# Tuning an antibody Fv against an XRE family regulator

A leucine projects from a helix of the target, an XRE family transcriptional regulator from Gammaproteobacteria, into a cluster of aromatic and aliphatic side chains on the starting antibody. The binding site runs from this leucine across neighbouring helices and loops to the target's C-terminal end. All structures and binding outcomes here are predictions, with no affinity measurements behind them.

Target sequence: MKTNDESPFPKRLKEARKAKGLSQKQLGILAGMDQFAASARMNQYEKGVHSPDFKTVKALADILEVPTAYLYCVEDELANKILNFMN

Starting Fv: VH: QVQLVQSGAEVKKPGASVKVSCKASGYTFTDYFINWMRQAPGQGLEWMGWIYPKTGLAKYADKFQGRVTFTLDTSISTAYMELSRLRSDDTAVYYCARGLGRGSSYFAYWGQGTLVTVSS VL: DVVMTQSPLSLPVTLGQPASISCRSSQSFAGPIYPNNLHWYLQKPGQSPQLLIYKISNRASGVPDRFSGSGSGTDFTLKISRVEAEDVGVYYCMQSVQMPYTFGQGTKLEIK

Structure prediction before any mutation:
């Protein structure tokens, strides 16, 4: 089940970003970050050095077309169900 | 309600450029991606890329990279697509479109289309 | 690029009868994080495309419930339970699982 206590957010964020074909800088800019800080901030989120506030998480999720719950889901099977939950 | 109204048909010679406009109304223009597609006569649809009006960031399909530029005039809620070095196989109807949601990659609202004819 | 292949390309149907359109992808969507980003559009004669179904099975606003979508992996299907005269046009599937987004070549539905 659980093999690591670290947040899944860095992993989920990186996977979704790559699937959208976006660089860290591009995603940060789209989510509303300053163009000169976007790359550094996104890298810190993907390395787990910093956690974004909820406003930023909502913006990232909107751009990435994923539910906010996906980004925080530890369980891979449940995360896949969250991505595929439609009607 | 949500409307995308495009500029009129154009006839161009090979080597020229064309700039198609797409005026949006009925929503907050800067909140939604604008996607561009084209459809050659009797052919299917082809995605060209998107622009996000809030930031001006654009992404182009590799096929068009270097020939297409998306621009904006947010003061009049208008997006533009410029295609340069036109060839006869660029003859197509060009569409702008918007998704249901801000980052949506499926297009609920389409402009009426702009026929661009490239003839020698 | 992901190639989307539709069949049939021409679909004559008797009014009131069911219709089924197939769309196949050159790559499986079972692995990507966006496996449900498969959509359907209808382009009626002389009109712009209109969104019919998004994310495999969700009907767009105003789309009658006689339209349904299904599928997974590489194989996707649009079904019309009873064809009506206003259903005439060209149907396109589109994937937005990865860029560039790509469309099928279209299926022309006609009343015979």
């Amino acid at each position: 089940m659980k093999t690591n206590d670290e947040s899944p957010f860095p992993k989920r964020l990186k996977e979704a970003r790559k699937a959208k074909g976006l660089s860290q800088k591009q995603l940060g800019i789209l989510a509303g970050m300053d163009q000169f800080a976007a790359s550094a901030r996104m890298n810190q989120y993907e390395k787990g050095v910093h956690s974004p506030d909820f406003k930023t998480v909502k913006a990232l999720a909107d751009i990435l077309e994923v539910p906010t719950a996906y980004l925080y889901c530890v369980e891979d099977e449940l995360a896949n169900k969250i991505l595929n939950f439609m009607n | 309600q949500v409307q995308l109204v495009q500029s009129g048909a154009e006839v161009k010679k090979p080597g020229a450029s064309v700039k198609v406009s797409c005026k949006a109304s009925g929503y907050t223009f800067t909140d939604y991606f604008i996607n561009w597609m084209r459809q050659a006569p009797g052919q299917g649809l082809e995605w060209m890329g998107w622009i996000y009006p809030k930031t001006g960031l654009a992404k182009y399909a590799d096929k068009f990279q270097g020939r297409v530029t998306f621009t904006l005039d947010t003061s009049i809620s208008t997006a533009y697509m410029e295609l340069s070095r036109l060839r006869s196989d660029d003859t197509a109807v060009y569409y702008c479109a918007r998704g249901l949601g801000r980052g949506s990659s499926y297009f609920a609202y389409w402009g009426q289309g702009t026929l661009v004819t490239v003839s020698s | 690029d992901v190639v989307m292949t539709q069949s049939p390309l021409s679909l004559p149907v008797t009014l009131g009868q069911p219709a089924s359109i197939s769309c196949r992808s050159s790559q499986s969507f079972a692995g990507p994080i966006y496996p449900n980003n498969l959509h359907w559009y209808l382009q009626k004669p002389g009109q712009s495309p209109q969104l019919l179904i998004y994310k495999i099975s969700n009907r767009a606003s105003g789309v009658p419930d006689r339209f349904s979508g299904s599928g997974s992996g590489t194989d996707f299907t649009l079904k019309i339970s009873r064809v009506e005269a206003e259903d005439v046009g060209v149907y396109y599937c589109m994937q937005s699982v990865q860029m560039p987004y790509t469309f099928g070549q279209g299926t022309k539905l006609e009343i015979k």

Antibody residues are marked VH or VL, and numbering runs sequentially along each chain instead of following an antibody scheme. Each candidate is compared with the template, meaning the best design so far.

## 1. VH Y52W

VH Y52W, in CDR-H2, ranks lower than the template and is dropped. Tryptophan rests against target L30, the helical leucine, just as tyrosine does, but VH F33 loses its contact with target I63. The larger ring may disturb neighbouring packing without adding a partner of its own.

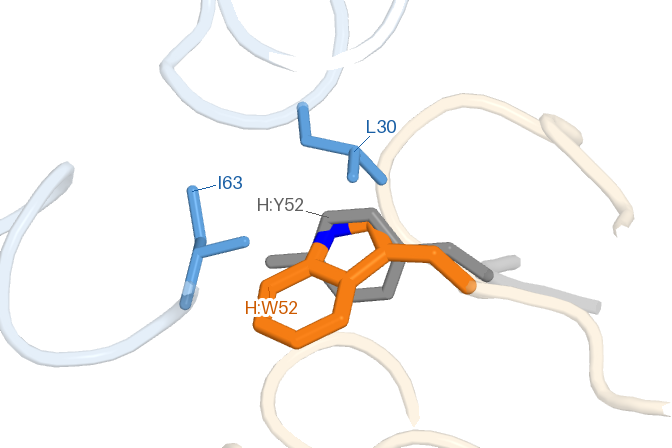
VH Y52W with target L30 and I63, showing the old side chain in gray, the new one in orange and target residues in blue. The close-ups each come from a single predicted structure, whose polar contacts are dashed; the text counts only contacts that most of the models share.

## 2. VH S104I

The predicted effect of VH S104I, in CDR-H3, is neutral, so the template stays. Serine only grazes target E65. Isoleucine lies against target K20 and hydrogen-bonds to E65 through its backbone, while VH S105 gains a hydrogen bond to K20. Added contacts do not always bring a higher rank.

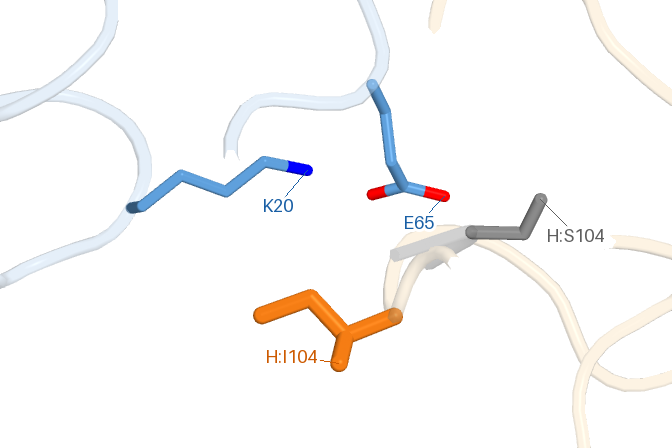
VH S104I with target K20 and E65, the old binder superimposed on the new pose.

## 3. VL Y34Q

VL Y34Q, in CDR-L1, ranks about level with the template and is not adopted. Tyrosine nestles among target A19, K20, L64, E65 and V66 and hydrogen-bonds to the L64 backbone. Glutamine trades all this for a hydrogen bond from its own backbone to target N80. The contacts do not explain why the exchange costs so little.

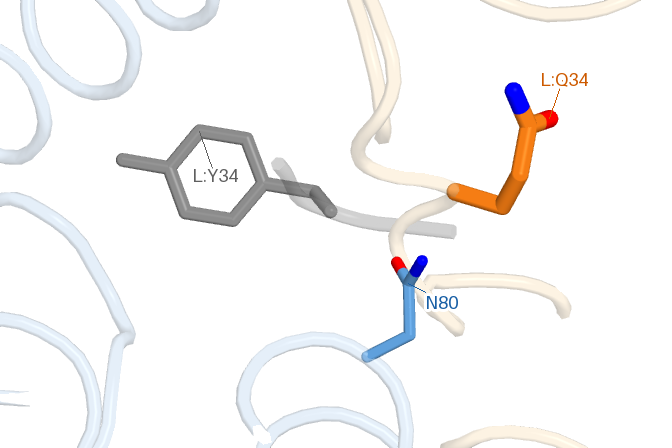
VL Y34Q with target N80, the old binder superimposed on the new pose.

## 4. VH W50H

With VH W50H, in CDR-H2, the Fv is far less likely to bind, by the model, and the template stands. Tryptophan covers target L22 and L30. A smaller, more polar ring may suit these leucines poorly, but the mutant cannot be placed reliably on the target, so its contacts and the cause remain uncertain.

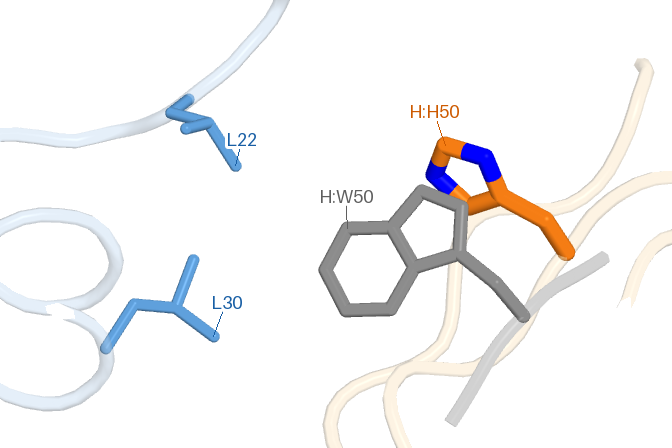
VH W50H with target L22 and L30.

## 5. VL K55W

VL K55W, in CDR-L2, leaves the ranking essentially unchanged and is set aside. Both lysine and tryptophan lean on target M86. Lysine has a long hydrocarbon stem beneath its charge, which may already give the methionine as much useful surface as a ring does.

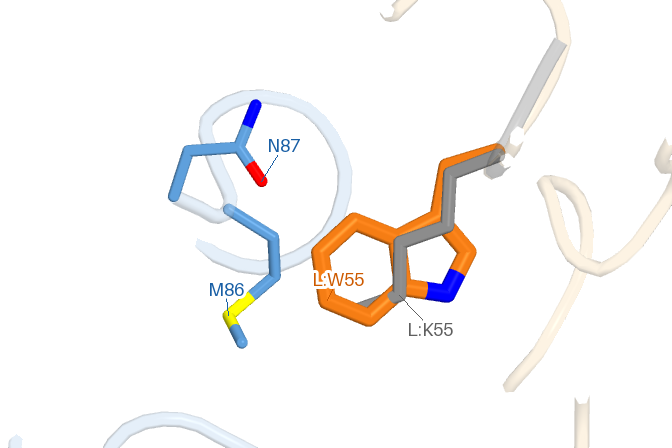
VL K55W with target M86 and N87.

## 6. VL P32R

VL P32R, in CDR-L1, is predicted to stabilize the complex, and this candidate becomes the template. Proline has no consistent contact with the target, and arginine only brushes target L83. The clearer changes are nearby: VL I33 now meets target E15, and VL N36 hydrogen-bonds to the backbone of target N84. The benefit may therefore be indirect, arising from how the loop sits.

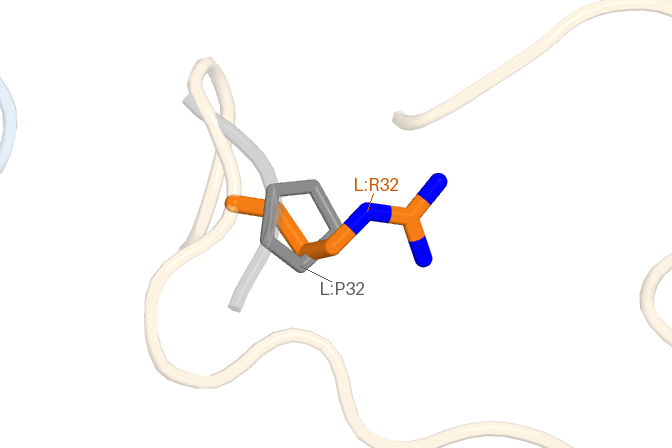
VL P32R, with no target residue near enough to draw.

## 7. VL R32M

Changing the same position again with VL R32M has a negative predicted effect, so arginine stays. Methionine finds no lasting partner, and the bond between VL N36 and the target N84 backbone disappears. That bond is absent with both proline and methionine, which suggests that arginine contributes something beyond relieving proline's rigidity.

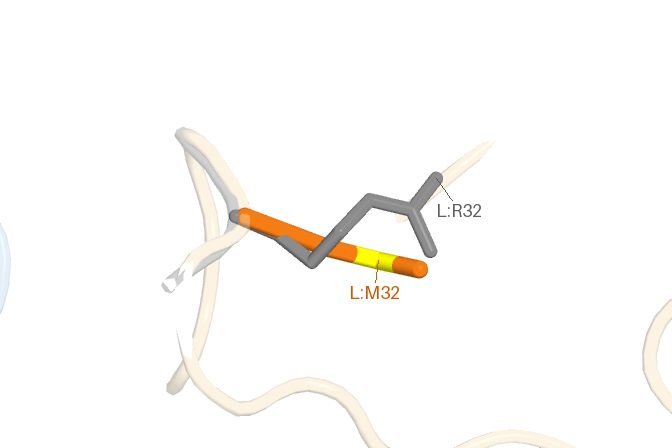
VL R32M, with no target residue near enough to draw.

## 8. VH L57N

VH L57N, in CDR-H2, ranks far lower and is discarded. Leucine fits against target Q26 and L30, whereas asparagine leaves both and merely skims target I29. The two side chains are similar in size, but a polar amide is probably a poor cover for this largely hydrophobic helix face.

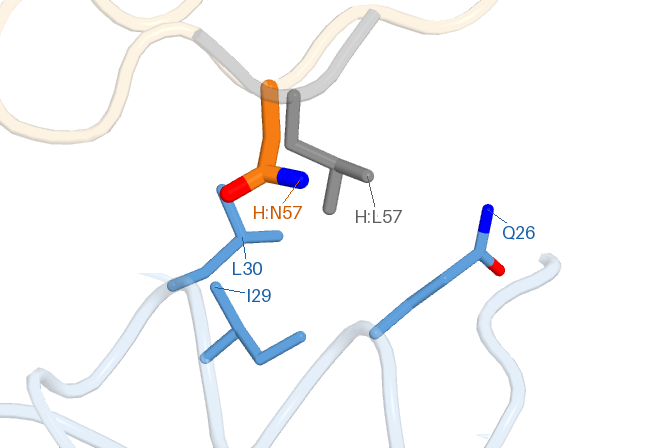
VH L57N with target Q26, I29 and L30.

## 9. VH W50V

By the model, VH W50V is about as likely to bind as the template, which keeps its tryptophan. Valine gives up the contacts with target L22 and L30, but VH Y52 reaches L22, and VH K54 and T55 reach L30. Meanwhile, VH F33 loses target I63, VH L57 loses target L30, and VL I33 loses target E15.

Repacking by the neighbours appears to offset the losses. Since valine is tolerated, reduced size alone cannot explain the result with histidine.

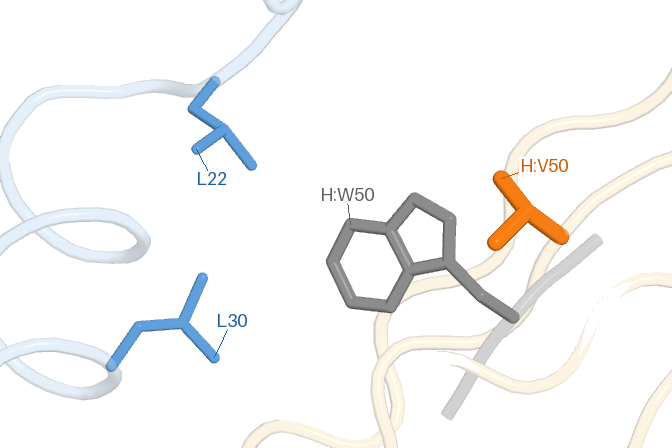
VH W50V with target L22 and L30.

## 10. VL G31N

VL G31N, in CDR-L1, makes no appreciable difference to the prediction and is not carried forward. Glycine has no regular contact with the target, and asparagine only just reaches target N80. So marginal an encounter probably adds little.

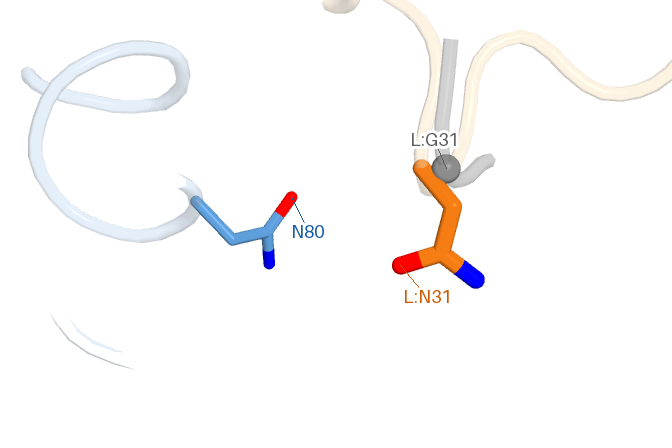
VL G31N with target N80.

## 11. VH K59F

VH K59F, in CDR-H2, is predicted to destabilize the complex, and lysine is retained. Lysine donates a hydrogen bond to the backbone of target G21, in a loop. Phenylalanine has no side-chain donor and makes only glancing contact there, so it seems to remove a polar interaction without supplying packing in return.

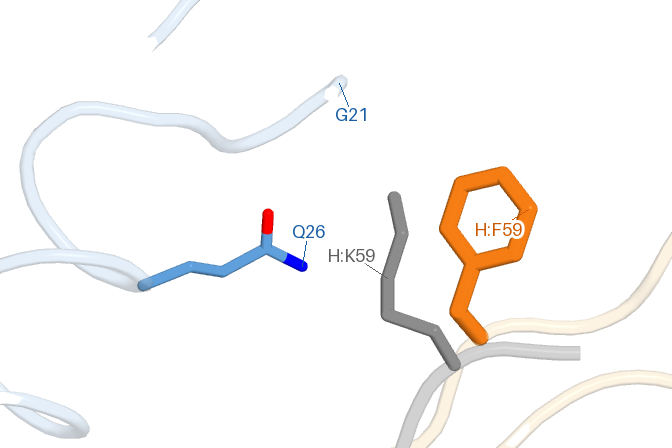
VH K59F with target G21 and Q26.

## 12. VH L57K

The predicted effect of VH L57K is strongly negative, leaving the template unchanged. Lysine keeps leucine's contact with target Q26 but loses target L30. Elsewhere, VH F33 separates from target I63, VL I33 from target E15, and VL Y34 no longer packs against target L64. A charge beside the hydrophobic patch may unsettle the fit of both chains.

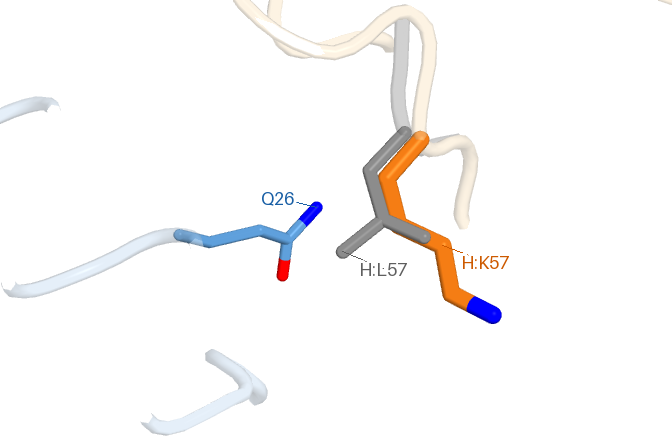
VH L57K with target Q26, the old binder superimposed on the new pose.

## 13. VL P35K

VL P35K, in CDR-L1, ranks higher and joins VL P32R in the template. Proline sits against target N84, while lysine instead hydrogen-bonds to target N80. VL N36 shifts its hydrogen bond from the backbone of N84 to the side chain, and VL I33 loses contact with target A19. A flexible donor plausibly suits these helical asparagines better than proline, which can donate no hydrogen bond.

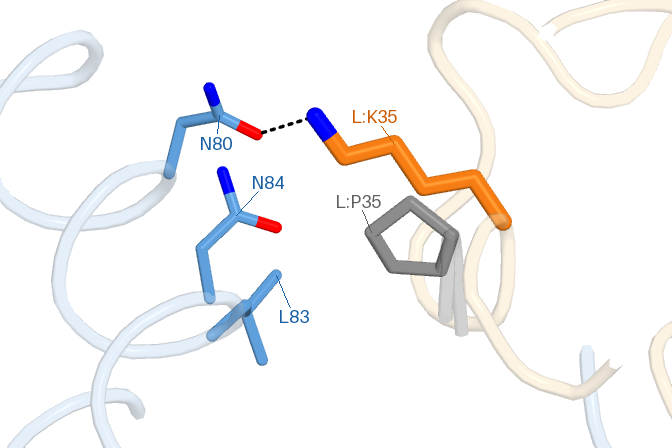
VL P35K with target N80, L83 and N84.

## 14. VL Y34T

VL Y34T makes binding less likely, by the model, and is rejected. In this template, tyrosine contacts target A19, K20 and L64 and hydrogen-bonds to the L64 backbone. Threonine keeps only A19, and VH Y52 loses a contact with target I63.

Glutamine also gives up tyrosine's contacts yet ranks level, so the ring is not indispensable. That variant finds an alternative hydrogen bond and threonine does not, which may explain the difference, although their templates also differ.

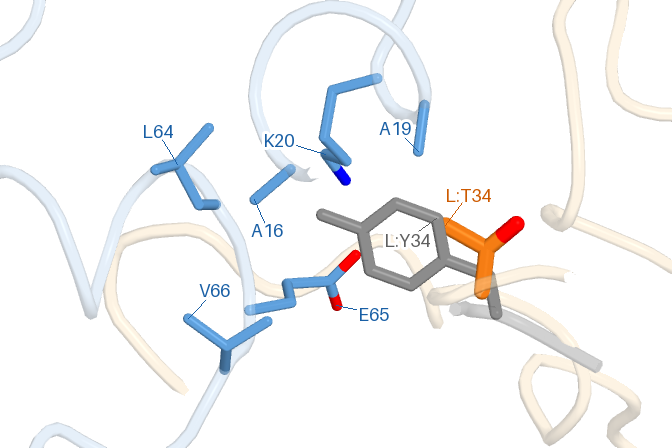
VL Y34T with target A16, A19, K20, L64, E65 and V66.

## 15. VH L57S

VH L57S ranks lower, so leucine remains. Serine still touches target L30 but loses target Q26, while VL I33 regains target A19. The drop is milder than with asparagine or lysine on the previous template, perhaps because the L30 contact survives. None of these polar replacements spans both Q26 and L30 as leucine does.

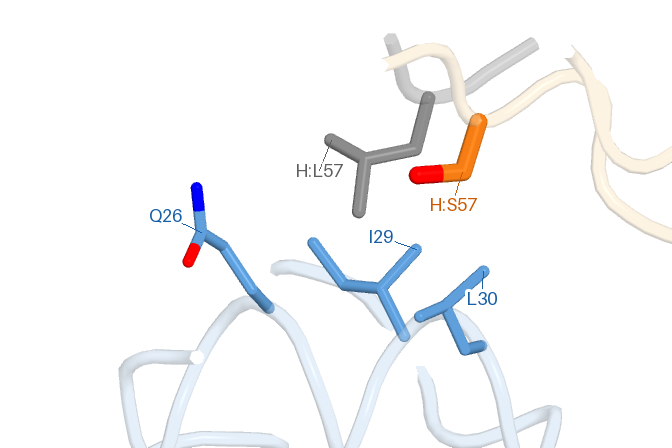
VH L57S with target Q26, I29 and L30.

## 16. VH R102V

VH R102V, in CDR-H3, has a positive predicted effect and enters the template. Arginine forms a salt bridge with target D62 in the starting design, but by this stage it hardly reaches that residue. Valine settles against D62, and the adjacent VH G103 forms a backbone-to-backbone hydrogen bond with it. VH L57 also gains target I29, and VL N37 hydrogen-bonds to target E65.

A compact, branched side chain may let the loop approach more closely. Even opposite an acidic residue, fit can apparently matter more than a loosely placed positive charge.

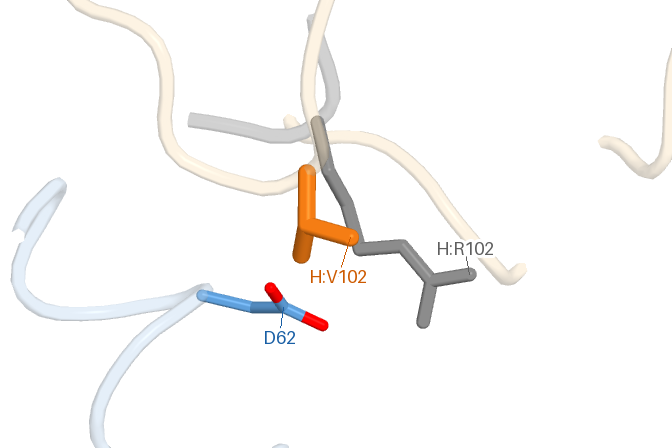
VH R102V with target D62.

## The resulting design

The best design overall combines VL P32R, VL P35K and VH R102V. It ranks far higher than the start, and its interface is predicted with confidence.

Final Fv: VH: QVQLVQSGAEVKKPGASVKVSCKASGYTFTDYFINWMRQAPGQGLEWMGWIYPKTGLAKYADKFQGRVTFTLDTSISTAYMELSRLRSDDTAVYYCARGLGVGSSYFAYWGQGTLVTVSS VL: DVVMTQSPLSLPVTLGQPASISCRSSQSFAGRIYKNNLHWYLQKPGQSPQLLIYKISNRASGVPDRFSGSGSGTDFTLKISRVEAEDVGVYYCMQSVQMPYTFGQGTKLEIK

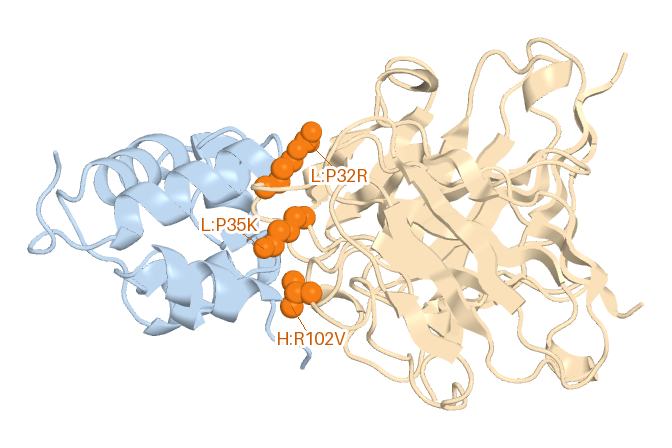
The whole final complex, with the target in pale blue, the binder in pale orange and the side chains changed by VL P32R, VL P35K and VH R102V as orange spheres.

## What this target wants from a binder

The predictions favor hydrophobic cover over target L22, I29, L30 and I63, supplied by VH F33, W50, Y52, T55 and L57. The clearest preference is for leucine at VH 57. Tyrosine is favored over tryptophan at VH 52, and VH 50 accepts tryptophan or valine. At the edge of this patch, a donor such as VH K59 suits the backbone of target G21.

Around target D62 and E65, they favor a compact valine at VH 102, accompanied by hydrogen bonds from VH G103, VH S105 and VL N37. Target N80 and N84 are matched by polar side chains, VL K35 and N36, with arginine preferred at VL 32 despite its minimal direct contact. VL I33 and Y34 cover the helix running from target E15 to K20, though glutamine at VL 34 is tolerated in the starting design.

The changes to avoid, by these predictions, are polar or charged residues at VH 57, histidine at VH 50, tryptophan at VH 52, phenylalanine at VH 59, methionine at VL 32 and threonine at VL 34. The larger side chains tried at VH 104, VL 31 and VL 55 bring no predicted benefit.